# Side-chain replacements in a minibinder for a phage tail terminator protein

A phenylalanine juts from a strand of the Pseudoalteromonas phage tail terminator protein, at a site that also includes a hydrophobic patch, an arginine and an acidic loop. A 69-residue minibinder lays two helices across this surface.

Target sequence: MVELTDNHLLASEPLKTALQAVPGIRHVQYLNELDELDQVQYTPTLFYLYFGDDISDKANAGASMQLKQTWLVVLVDRLGCEQSTGKLLTSTIRALAGKKTDMVGPWQRVNTPIKPRYTKGYGFFPLAFTSQFKMRGN

Starting binder sequence: SERLRRELERLQEEKQRIMEEAEEELRQPASPGSRARLVDLAQRILDVLLRIYEVADAIAEEEAEEASQ

Modelled complex:
Amino acid sequence: MVELTDNHLLASEPLKTALQAVPGIRHVQYLNELDELDQVQYTPTLFYLYFGDDISDKANAGASMQLKQTWLVVLVDRLGCEQSTGKLLTSTIRALAGKKTDMVGPWQRVNTPIKPRYTKGYGFFPLAFTSQFKMRGN
Amino acid sequence: SERLRRELERLQEEKQRIMEEAEEELRQPASPGSRARLVDLAQRILDVLLRIYEVADAIAEEEAEEASQ
């Protein structure tokens, strides 16, 4: 269990690196960063985003706590290539579920709190993963 | 068209505003309703991204039509 010291989003870089290694993914980007206009149509793309913490009741020691972070991972792909999209989803899940990314993990796939979105040309397929961390109160 | 490019810029600005709101929510101590607000914000971000992809496709289609004339 990795300790969060001075970077609450410490998992961001190991997560990005793991997503960049998924075969067939053209682009990986943190969701809240500004896109260059000429990159806005990249597919397949994986977006990722920190989605908050859950604090365990078992972490009631005053000097430390255990927390579970949720990270969202959203695949964007063109519609009409459903066999390809299915393989990309499987590859993305396999890259994280039950795996460590550098010193962070293992990741656990959980139910995503957000729904898929579709346009005429694109599908947005959300996934959610959690990992455990510890943190000192002082 | 210039209209579509301006719409794309407005959508990027809207995305930025929603993401700033989500970041502010995450900085606050957890409270009743925080999870539901984060879900709503994430859904709104994805809706804006969907529109961004649609507008970018419309720009690409216009440019292809102009090139073929």
């Amino acid at each position: 269990m990795v300790e969060l010291t001075d970077n609450h989003l410490l998992a961001s870089e190991p997560l990005k690196t793991a997503l960049q290694a998924v075969p067939g993914i053209r682009h990986v980007q943190y969701l809240n960063e500004l896109d260059e206009l000429d990159q806005v149509q990249y597919t397949p793309t994986l977006f990722y985003l920190y989605f908050g913490d859950d604090i365990s009741d078992k972490a009631n020691a005053g000097a430390s706590m255990q927390l579970k972070q949720t990270w969202l991972v959203v695949l964007v792909d063109r519609l009409g290539c459903e066999q390809s999209t299915g393989k990309l989803l499987t590859s993305t899940i396999r890259a994280l579920a039950g795996k460590k990314t550098d010193m962070v993990g293992p990741w656990q796939r959980v139910n995503t709190p957000i729904k898929p979105r579709y346009t005429k040309g694109y599908g947005f397929f959300p996934l959610a993963f959690t990992s455990q961390f510890k943190m000192r109160g002082n | 068209s210039e209209r579509l490019r301006r719409e794309l810029e407005r959508l990027q600005e809207e995305k930025q505003r929603i993401m700033e709101e989500a970041e502010e929510e995450l900085r606050q101590p957890a409270s009743p309703g925080s999870r539901a607000r984060l879900v709503d914000l994430a859904q709104r971000i994805l809706d804006v991204l969907l529109r961004i992809y649609e507008v970018a496709d419309a720009i690409a289609e216009e440019e292809a039509e102009e090139a073929s004339q």

All structures and binding outcomes here are computed predictions, with no experimental measurements behind them. Each design modifies the working design, the best binder so far, and is compared with it.

## Design 1: methionine 19 to leucine, arginine 35 to methionine, leucine 50 to valine, tyrosine 53 to glutamate

With these replacements, the binder is predicted to bind far less tightly. It cannot be placed reliably on the target, so only the old contacts offer clues.

Binder Tyr53, on the second helix, normally sits among target Val40, Val76, Tyr122 and Phe124. Burying a carboxylate there is probably costly, although the other replacements also alter contact residues and may share the blame.

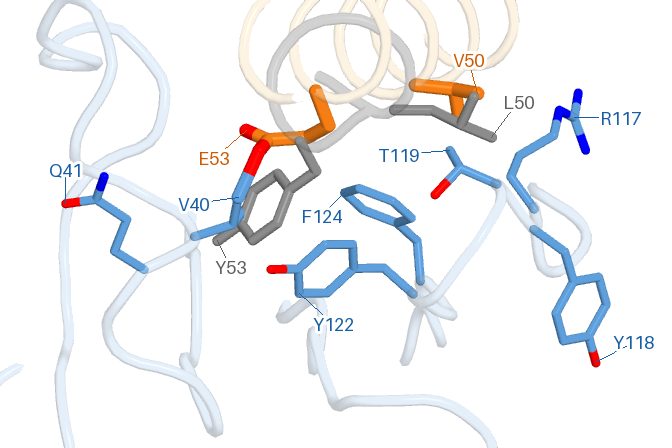
Tyrosine 53 to glutamate and leucine 50 to valine near target Val40, Thr119 and Tyr122, with old side chains gray, new ones orange and target residues blue. Only one of the repeated predictions is pictured each time, with dashes for its possible hydrogen bonds; only those that persist from model to model count as bonds in the text.

## Design 2: glutamine 12 to threonine

Applied to the starting binder, this replacement is predicted to be about neutral and is not kept. Binder Gln12, on the first helix, only grazes target Asp35, Leu37 and Val40, and threonine likewise just brushes Leu34 and Leu37. One marginal contact seems to stand in for another.

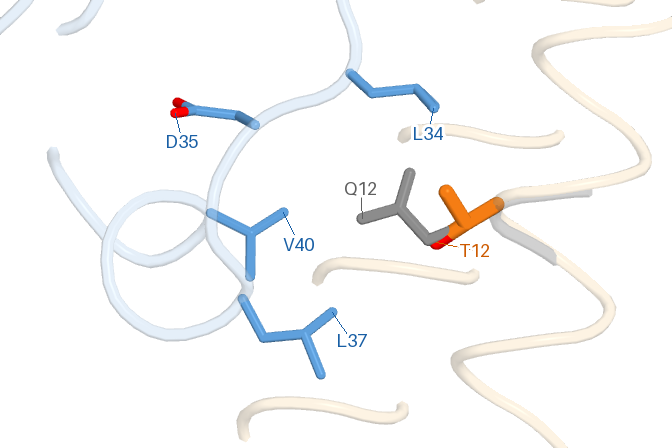
Glutamine 12 to threonine beside target Leu34, Asp35, Leu37 and Val40.

## Design 3: methionine 19 to histidine, isoleucine 45 to tryptophan, aspartate 47 to phenylalanine

The binder bearing these replacements is expected to engage the target less tightly than the working design does. Its His19 adds a hydrogen bond to target Asn32, and its Trp45 reaches beyond target Leu31 to Phe47, Leu49 and Val74.

However, binder Asp47 gives up a salt bridge with target Arg117, and the phenylalanine finds no lasting partner. That loss may outweigh the added contacts.

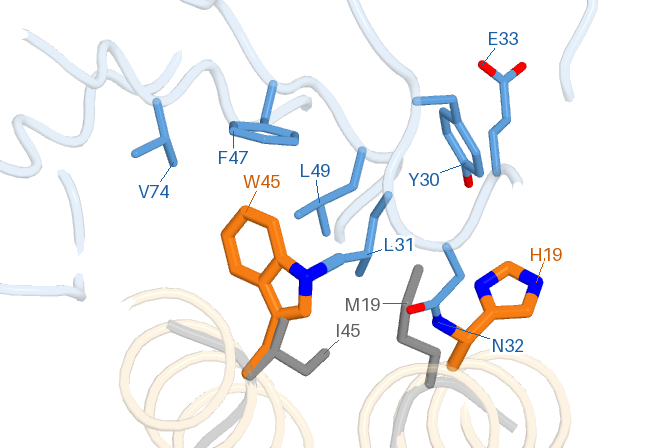
Isoleucine 45 to tryptophan and methionine 19 to histidine near target Leu31, Asn32, Phe47 and Leu49.

## Design 4: glutamate 54 to tryptophan

With tryptophan here on the second helix, the modelled binder appears to bind less tightly. Both side chains rest against target Thr119, and tryptophan even adds a hydrogen bond to it, so the contacts do not explain the decline.

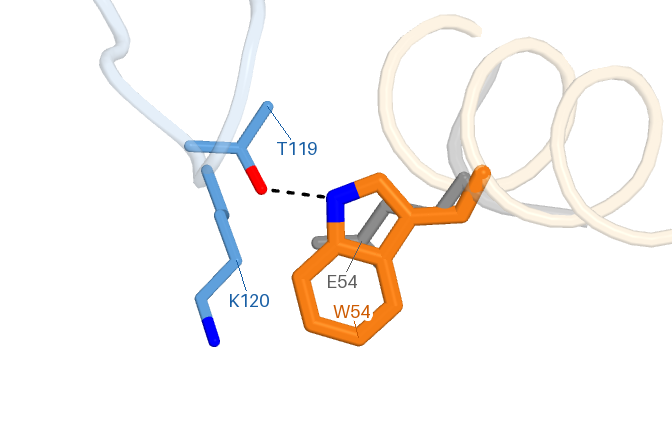
Glutamate 54 to tryptophan beside target Thr119 and Lys120.

## Design 5: alanine 30 to glutamine, arginine 35 to lysine, glutamine 43 to asparagine

Together, these replacements are predicted to benefit binding, and all three enter the working design. On the second helix, binder Arg35 lies against target Phe51, whereas lysine forms a salt bridge with target Asp54. Binder Asn43 turns simple packing on target Arg117 into hydrogen bonding through both side chain and backbone. In the binder's loop, Gln30 lightly touches target Asp53.

Better-matched polar partners along the target's strands plausibly explain the gain, but no single replacement can be credited.

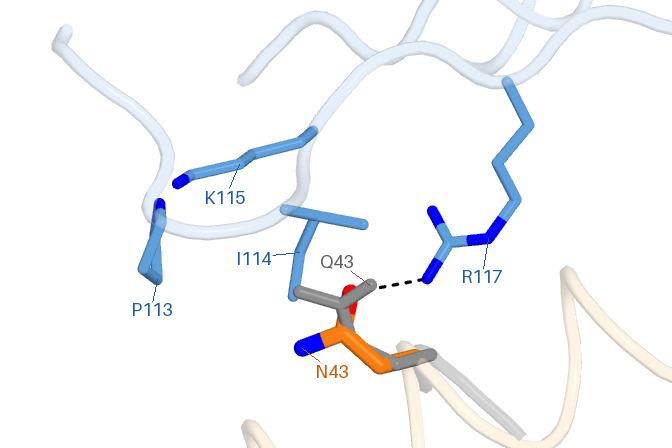
Glutamine 43 to asparagine near target Ile114 and Arg117.

## Design 6: lysine 15 to tryptophan, valine 39 to tyrosine, aspartate 47 to glutamate

This binder is computed to engage the target less tightly than the working design does. Its Trp15 leans on target Leu34 but lacks lysine's hydrogen bond to the target backbone at Leu31. Binder Tyr39 adds contact with target Ile114, and binder Glu47 keeps the salt bridge.

Meanwhile, binder Leu46 and Leu50 lose their packing against target Arg117. Either this or the missing hydrogen bond could account for the result.

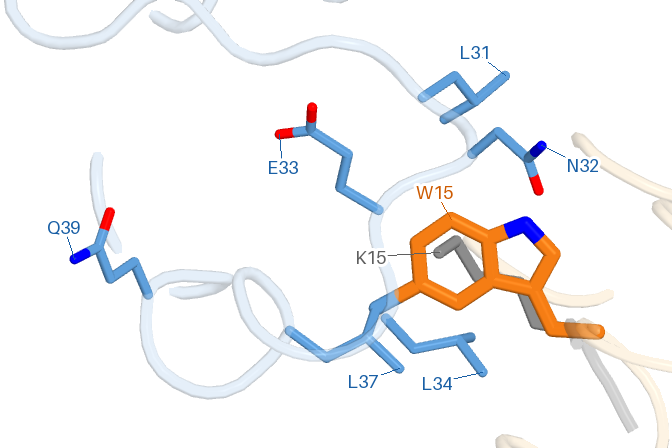
Lysine 15 to tryptophan beside target Leu31 and Leu34.

## Design 7: glutamine 12 to phenylalanine

With phenylalanine at position 12, the binder is predicted to bind more tightly, and it becomes the working design. Where glutamine hardly reaches target Leu34, the ring lies along Leu34, Asp35 and Glu36 of the acidic loop. Binder Lys15 also gains a hydrogen bond to the target backbone at Leu34.

This replacement is made alone, so the gain belongs to it. A broad, flat ring probably covers loop surface that neither glutamine nor threonine can.

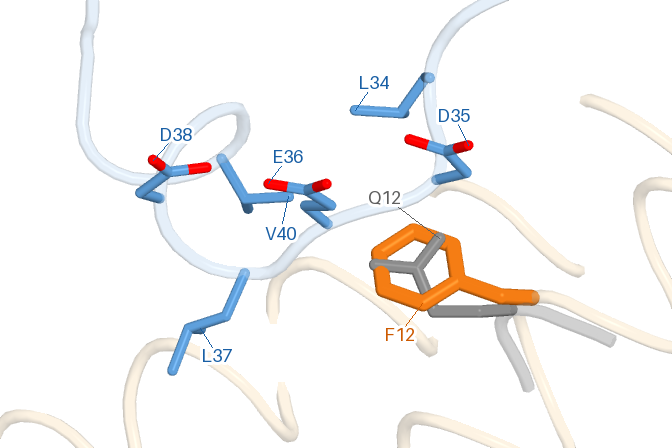
Glutamine 12 to phenylalanine beside target Leu34, Asp35 and Glu36.

## Design 8: leucine 38 to valine

Shortening this second-helix side chain is predicted to be roughly neutral, and leucine stays. Both residues sit against target Phe51, which suggests that a smaller aliphatic partner is enough for that ring.

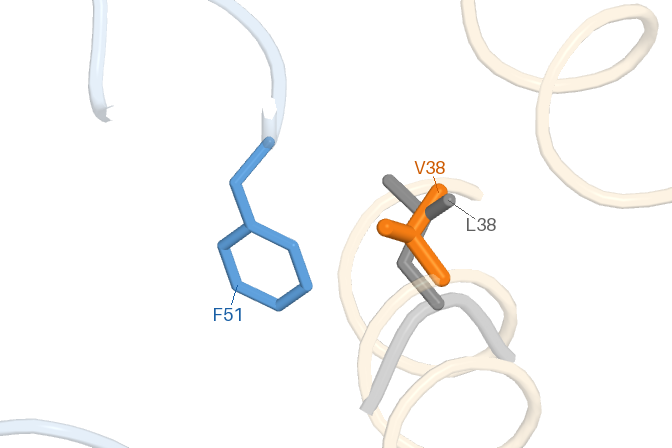
Leucine 38 to valine beside target Phe51.

## Design 9: alanine 60 to isoleucine

The binder bearing Ile60 is expected to engage the target about as tightly as the working design, which keeps alanine. Late in the second helix, isoleucine reaches target Gln41, where alanine has no steady partner. Binder Ile59 loses contact with target Leu37, however, so the changes may cancel.

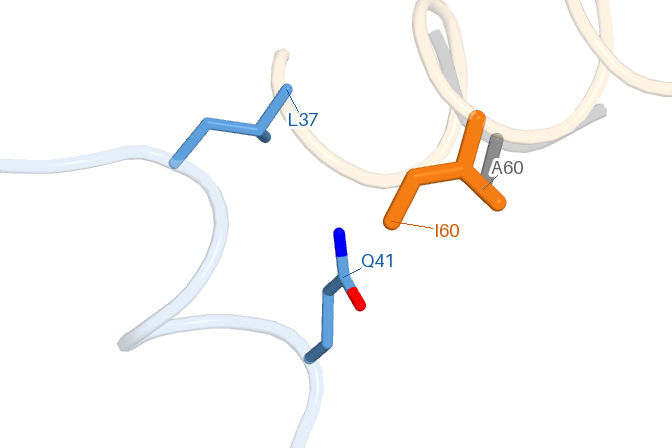
Alanine 60 to isoleucine near target Leu37 and Gln41.

## Design 10: leucine 38 to tyrosine, asparagine 43 to lysine, leucine 46 to methionine, aspartate 47 to asparagine

With these second-helix replacements, predicted binding weakens. Binder Tyr38 still meets target Phe51, but the arrangement around target Arg117 thins out. Binder Lys43 loses asparagine's hydrogen bonds to it, and binder Asn47 offers a neutral hydrogen bond in place of the salt bridge. Binder Met46 turns from the arginine to target Val74, Ile114 and Phe124.

Removing a negative charge near an arginine while adding a positive one is a likely cause.

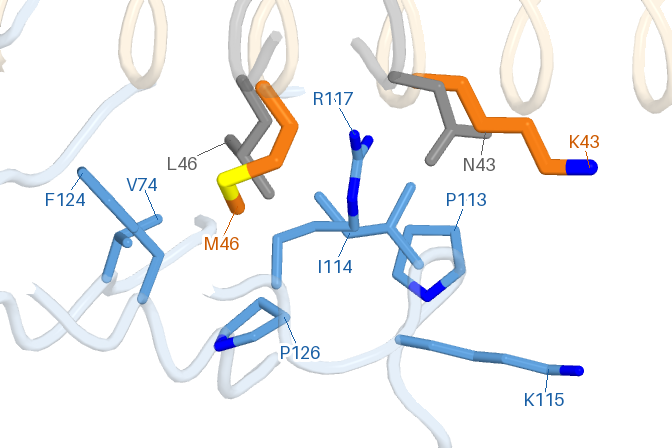
Leucine 46 to methionine and asparagine 43 to lysine near target Val74, Ile114, Arg117 and Phe124.

## Design 11: lysine 15 to glutamine, glutamine 16 to asparagine, isoleucine 59 to phenylalanine

This combination is predicted to be detrimental to binding. Binder Lys15 donates hydrogen bonds to the target backbone at Leu31 and Leu34, while glutamine only skims Leu31. Binder Asn16 loses a faint contact with target Asn32, and binder Phe59 meets target Leu37 as isoleucine does. The lost backbone bonds seem the likeliest explanation.

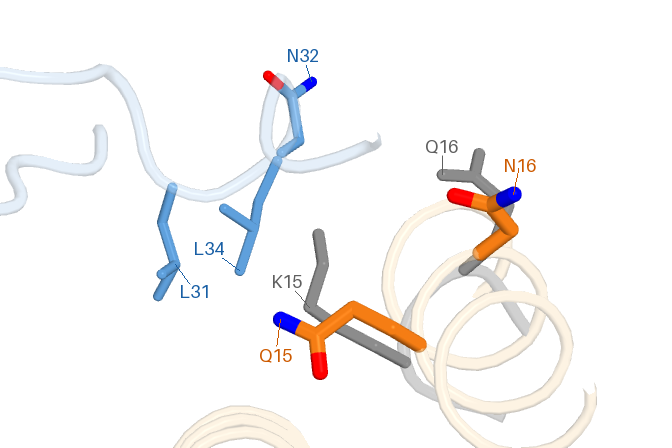
Lysine 15 to glutamine and glutamine 16 to asparagine beside target Leu31, Asn32 and Leu34.

## Design 12: arginine 5 to lysine, phenylalanine 12 to tryptophan, tyrosine 53 to alanine

The binder carrying these replacements is modelled as binding less tightly than the working design. Its Lys5 drops a slight contact with target Leu37, while its Trp12 keeps the loop contacts and extends to that leucine.

Binder Tyr53 fills the patch formed by target Val40, Phe47, Val76, Tyr122 and Phe124, but alanine reaches only Tyr122. Leaving this hydrophobic surface unfilled probably drives the loss.

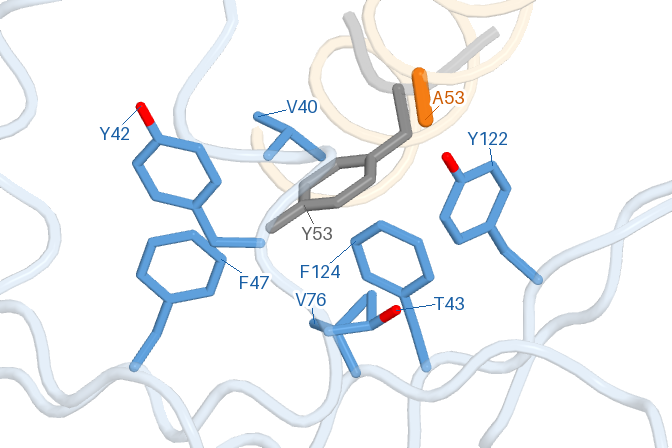
Tyrosine 53 to alanine among target Val40, Phe47, Val76, Tyr122 and Phe124.

## Design 13: phenylalanine 12 to isoleucine, alanine 42 to glutamate, tyrosine 53 to histidine, glutamate 54 to valine

With this set, the binder is expected to bind less tightly. Its Ile12 touches target Leu37 but abandons the loop that phenylalanine covers. Binder Glu42 hydrogen-bonds to target Asn32, yet brings a charge against target Leu49 and Phe51, where alanine fits beside Phe51 and Ile114. Either change could hurt.

Binder His53 retains much of tyrosine's packing, and binder Val54 hardly reaches target Thr119. The four effects cannot be separated.

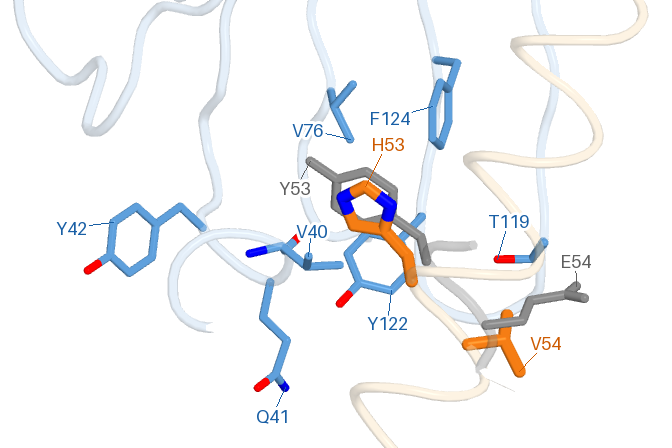
Tyrosine 53 to histidine and glutamate 54 to valine near target Val40, Val76, Thr119, Tyr122 and Phe124.

## Design 14: methionine 19 to leucine

This first-helix replacement is computed to be about neutral and is not carried forward. Methionine touches target Leu31 and Asn32, while leucine keeps only Asn32, so the extra reach seems to matter little.

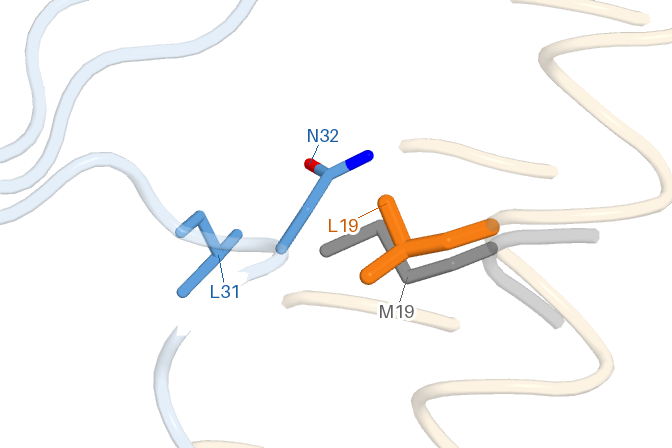
Methionine 19 to leucine beside target Leu31 and Asn32.

## Design 15: lysine 15 to asparagine, alanine 22 to leucine, leucine 26 to asparagine, tyrosine 53 to histidine

The binder bearing these replacements is predicted to engage the target more tightly than the working design, and takes its place. Its Asn26, on the first helix, keeps leucine's contact with target Tyr50 and trades packing on target Phe51 for a hydrogen bond to that residue's backbone. Binder Leu22 newly brushes the same strand.

Binder Asn15 preserves the bond to the target backbone at Leu31, though not at Leu34, and binder His53 touches the same patch as tyrosine. The new strand contacts may supply the gain, although none is tested alone. Histidine's presence here also suggests that the loss in design 13 stems from the other replacements.

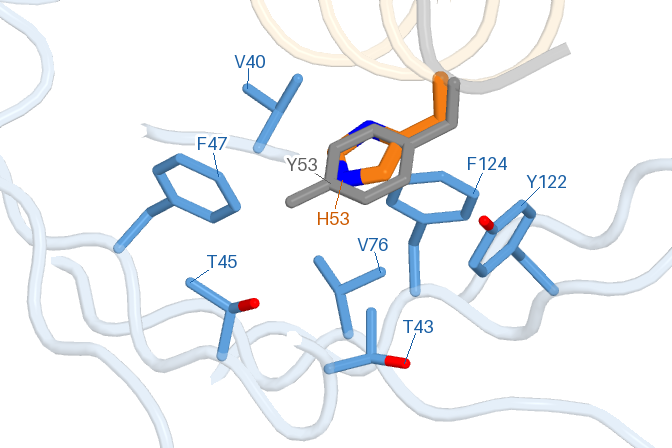
Tyrosine 53 to histidine among target Val40, Phe47, Val76, Tyr122 and Phe124.

## Design 16: leucine 38 to valine, alanine 42 to glycine, alanine 60 to isoleucine

With these replacements, the modelled binder appears to bind about as tightly, and none is kept. Binder Val38 still meets target Phe51, while binder Gly42, lacking a methyl group, only grazes target Phe51 and Ile114. New packing by binder Ile60 on target Leu37 and Gln41 may compensate.

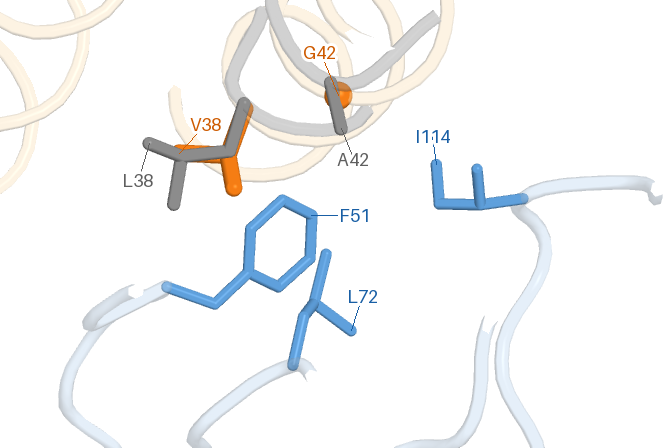
Alanine 42 to glycine and leucine 38 to valine near target Phe51, Leu72 and Ile114.

## The resulting binder and the target's preferences

Design 15 is the best overall and is predicted to bind far more tightly than the starting binder. It combines the replacements from designs 5, 7 and 15.

Final binder sequence: SERLRRELERLFEENQRIMEELEEENRQPQSPGSKARLVDLANRILDVLLRIHEVADAIAEEEAEEASQ

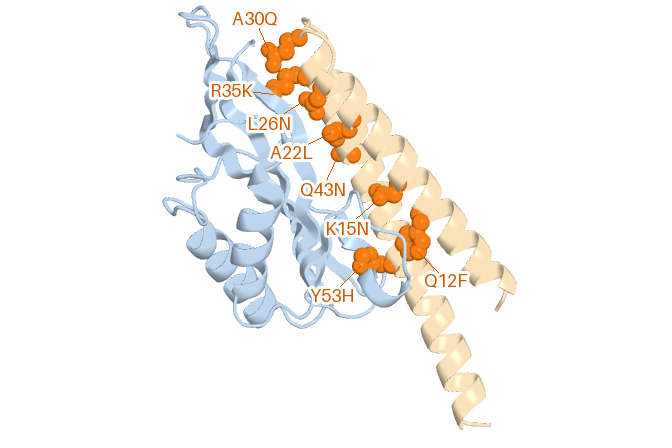
The final complex, with the target pale blue, the binder pale orange and side chains that differ from the start shown as orange spheres.

On the binder's first helix, the predictions favor phenylalanine at position 12 against the acidic loop, the only gain traced to a single replacement. They also favor side chains that hydrogen-bond to the target backbone: lysine or asparagine at 15 and, as part of a combined change, asparagine at 26.

On the second helix, they favor a tyrosine or histidine ring at 53 in the hydrophobic patch, supported by leucines at 46, 49 and 50. Binder Asn43 and Asp47 suit target Arg117, while binder Lys35 and Asp57 pair with target Asp54 and Arg78, respectively. Modest nonpolar side chains at binder positions 38 and 42 suffice for target Phe51.

The predictions disfavor tryptophan at binder position 54. With less certainty, because the evidence comes from combined replacements, they also argue against alanine or glutamate at 53, glutamate at 42, and losing the negative charge at 47 or the backbone bond from 15.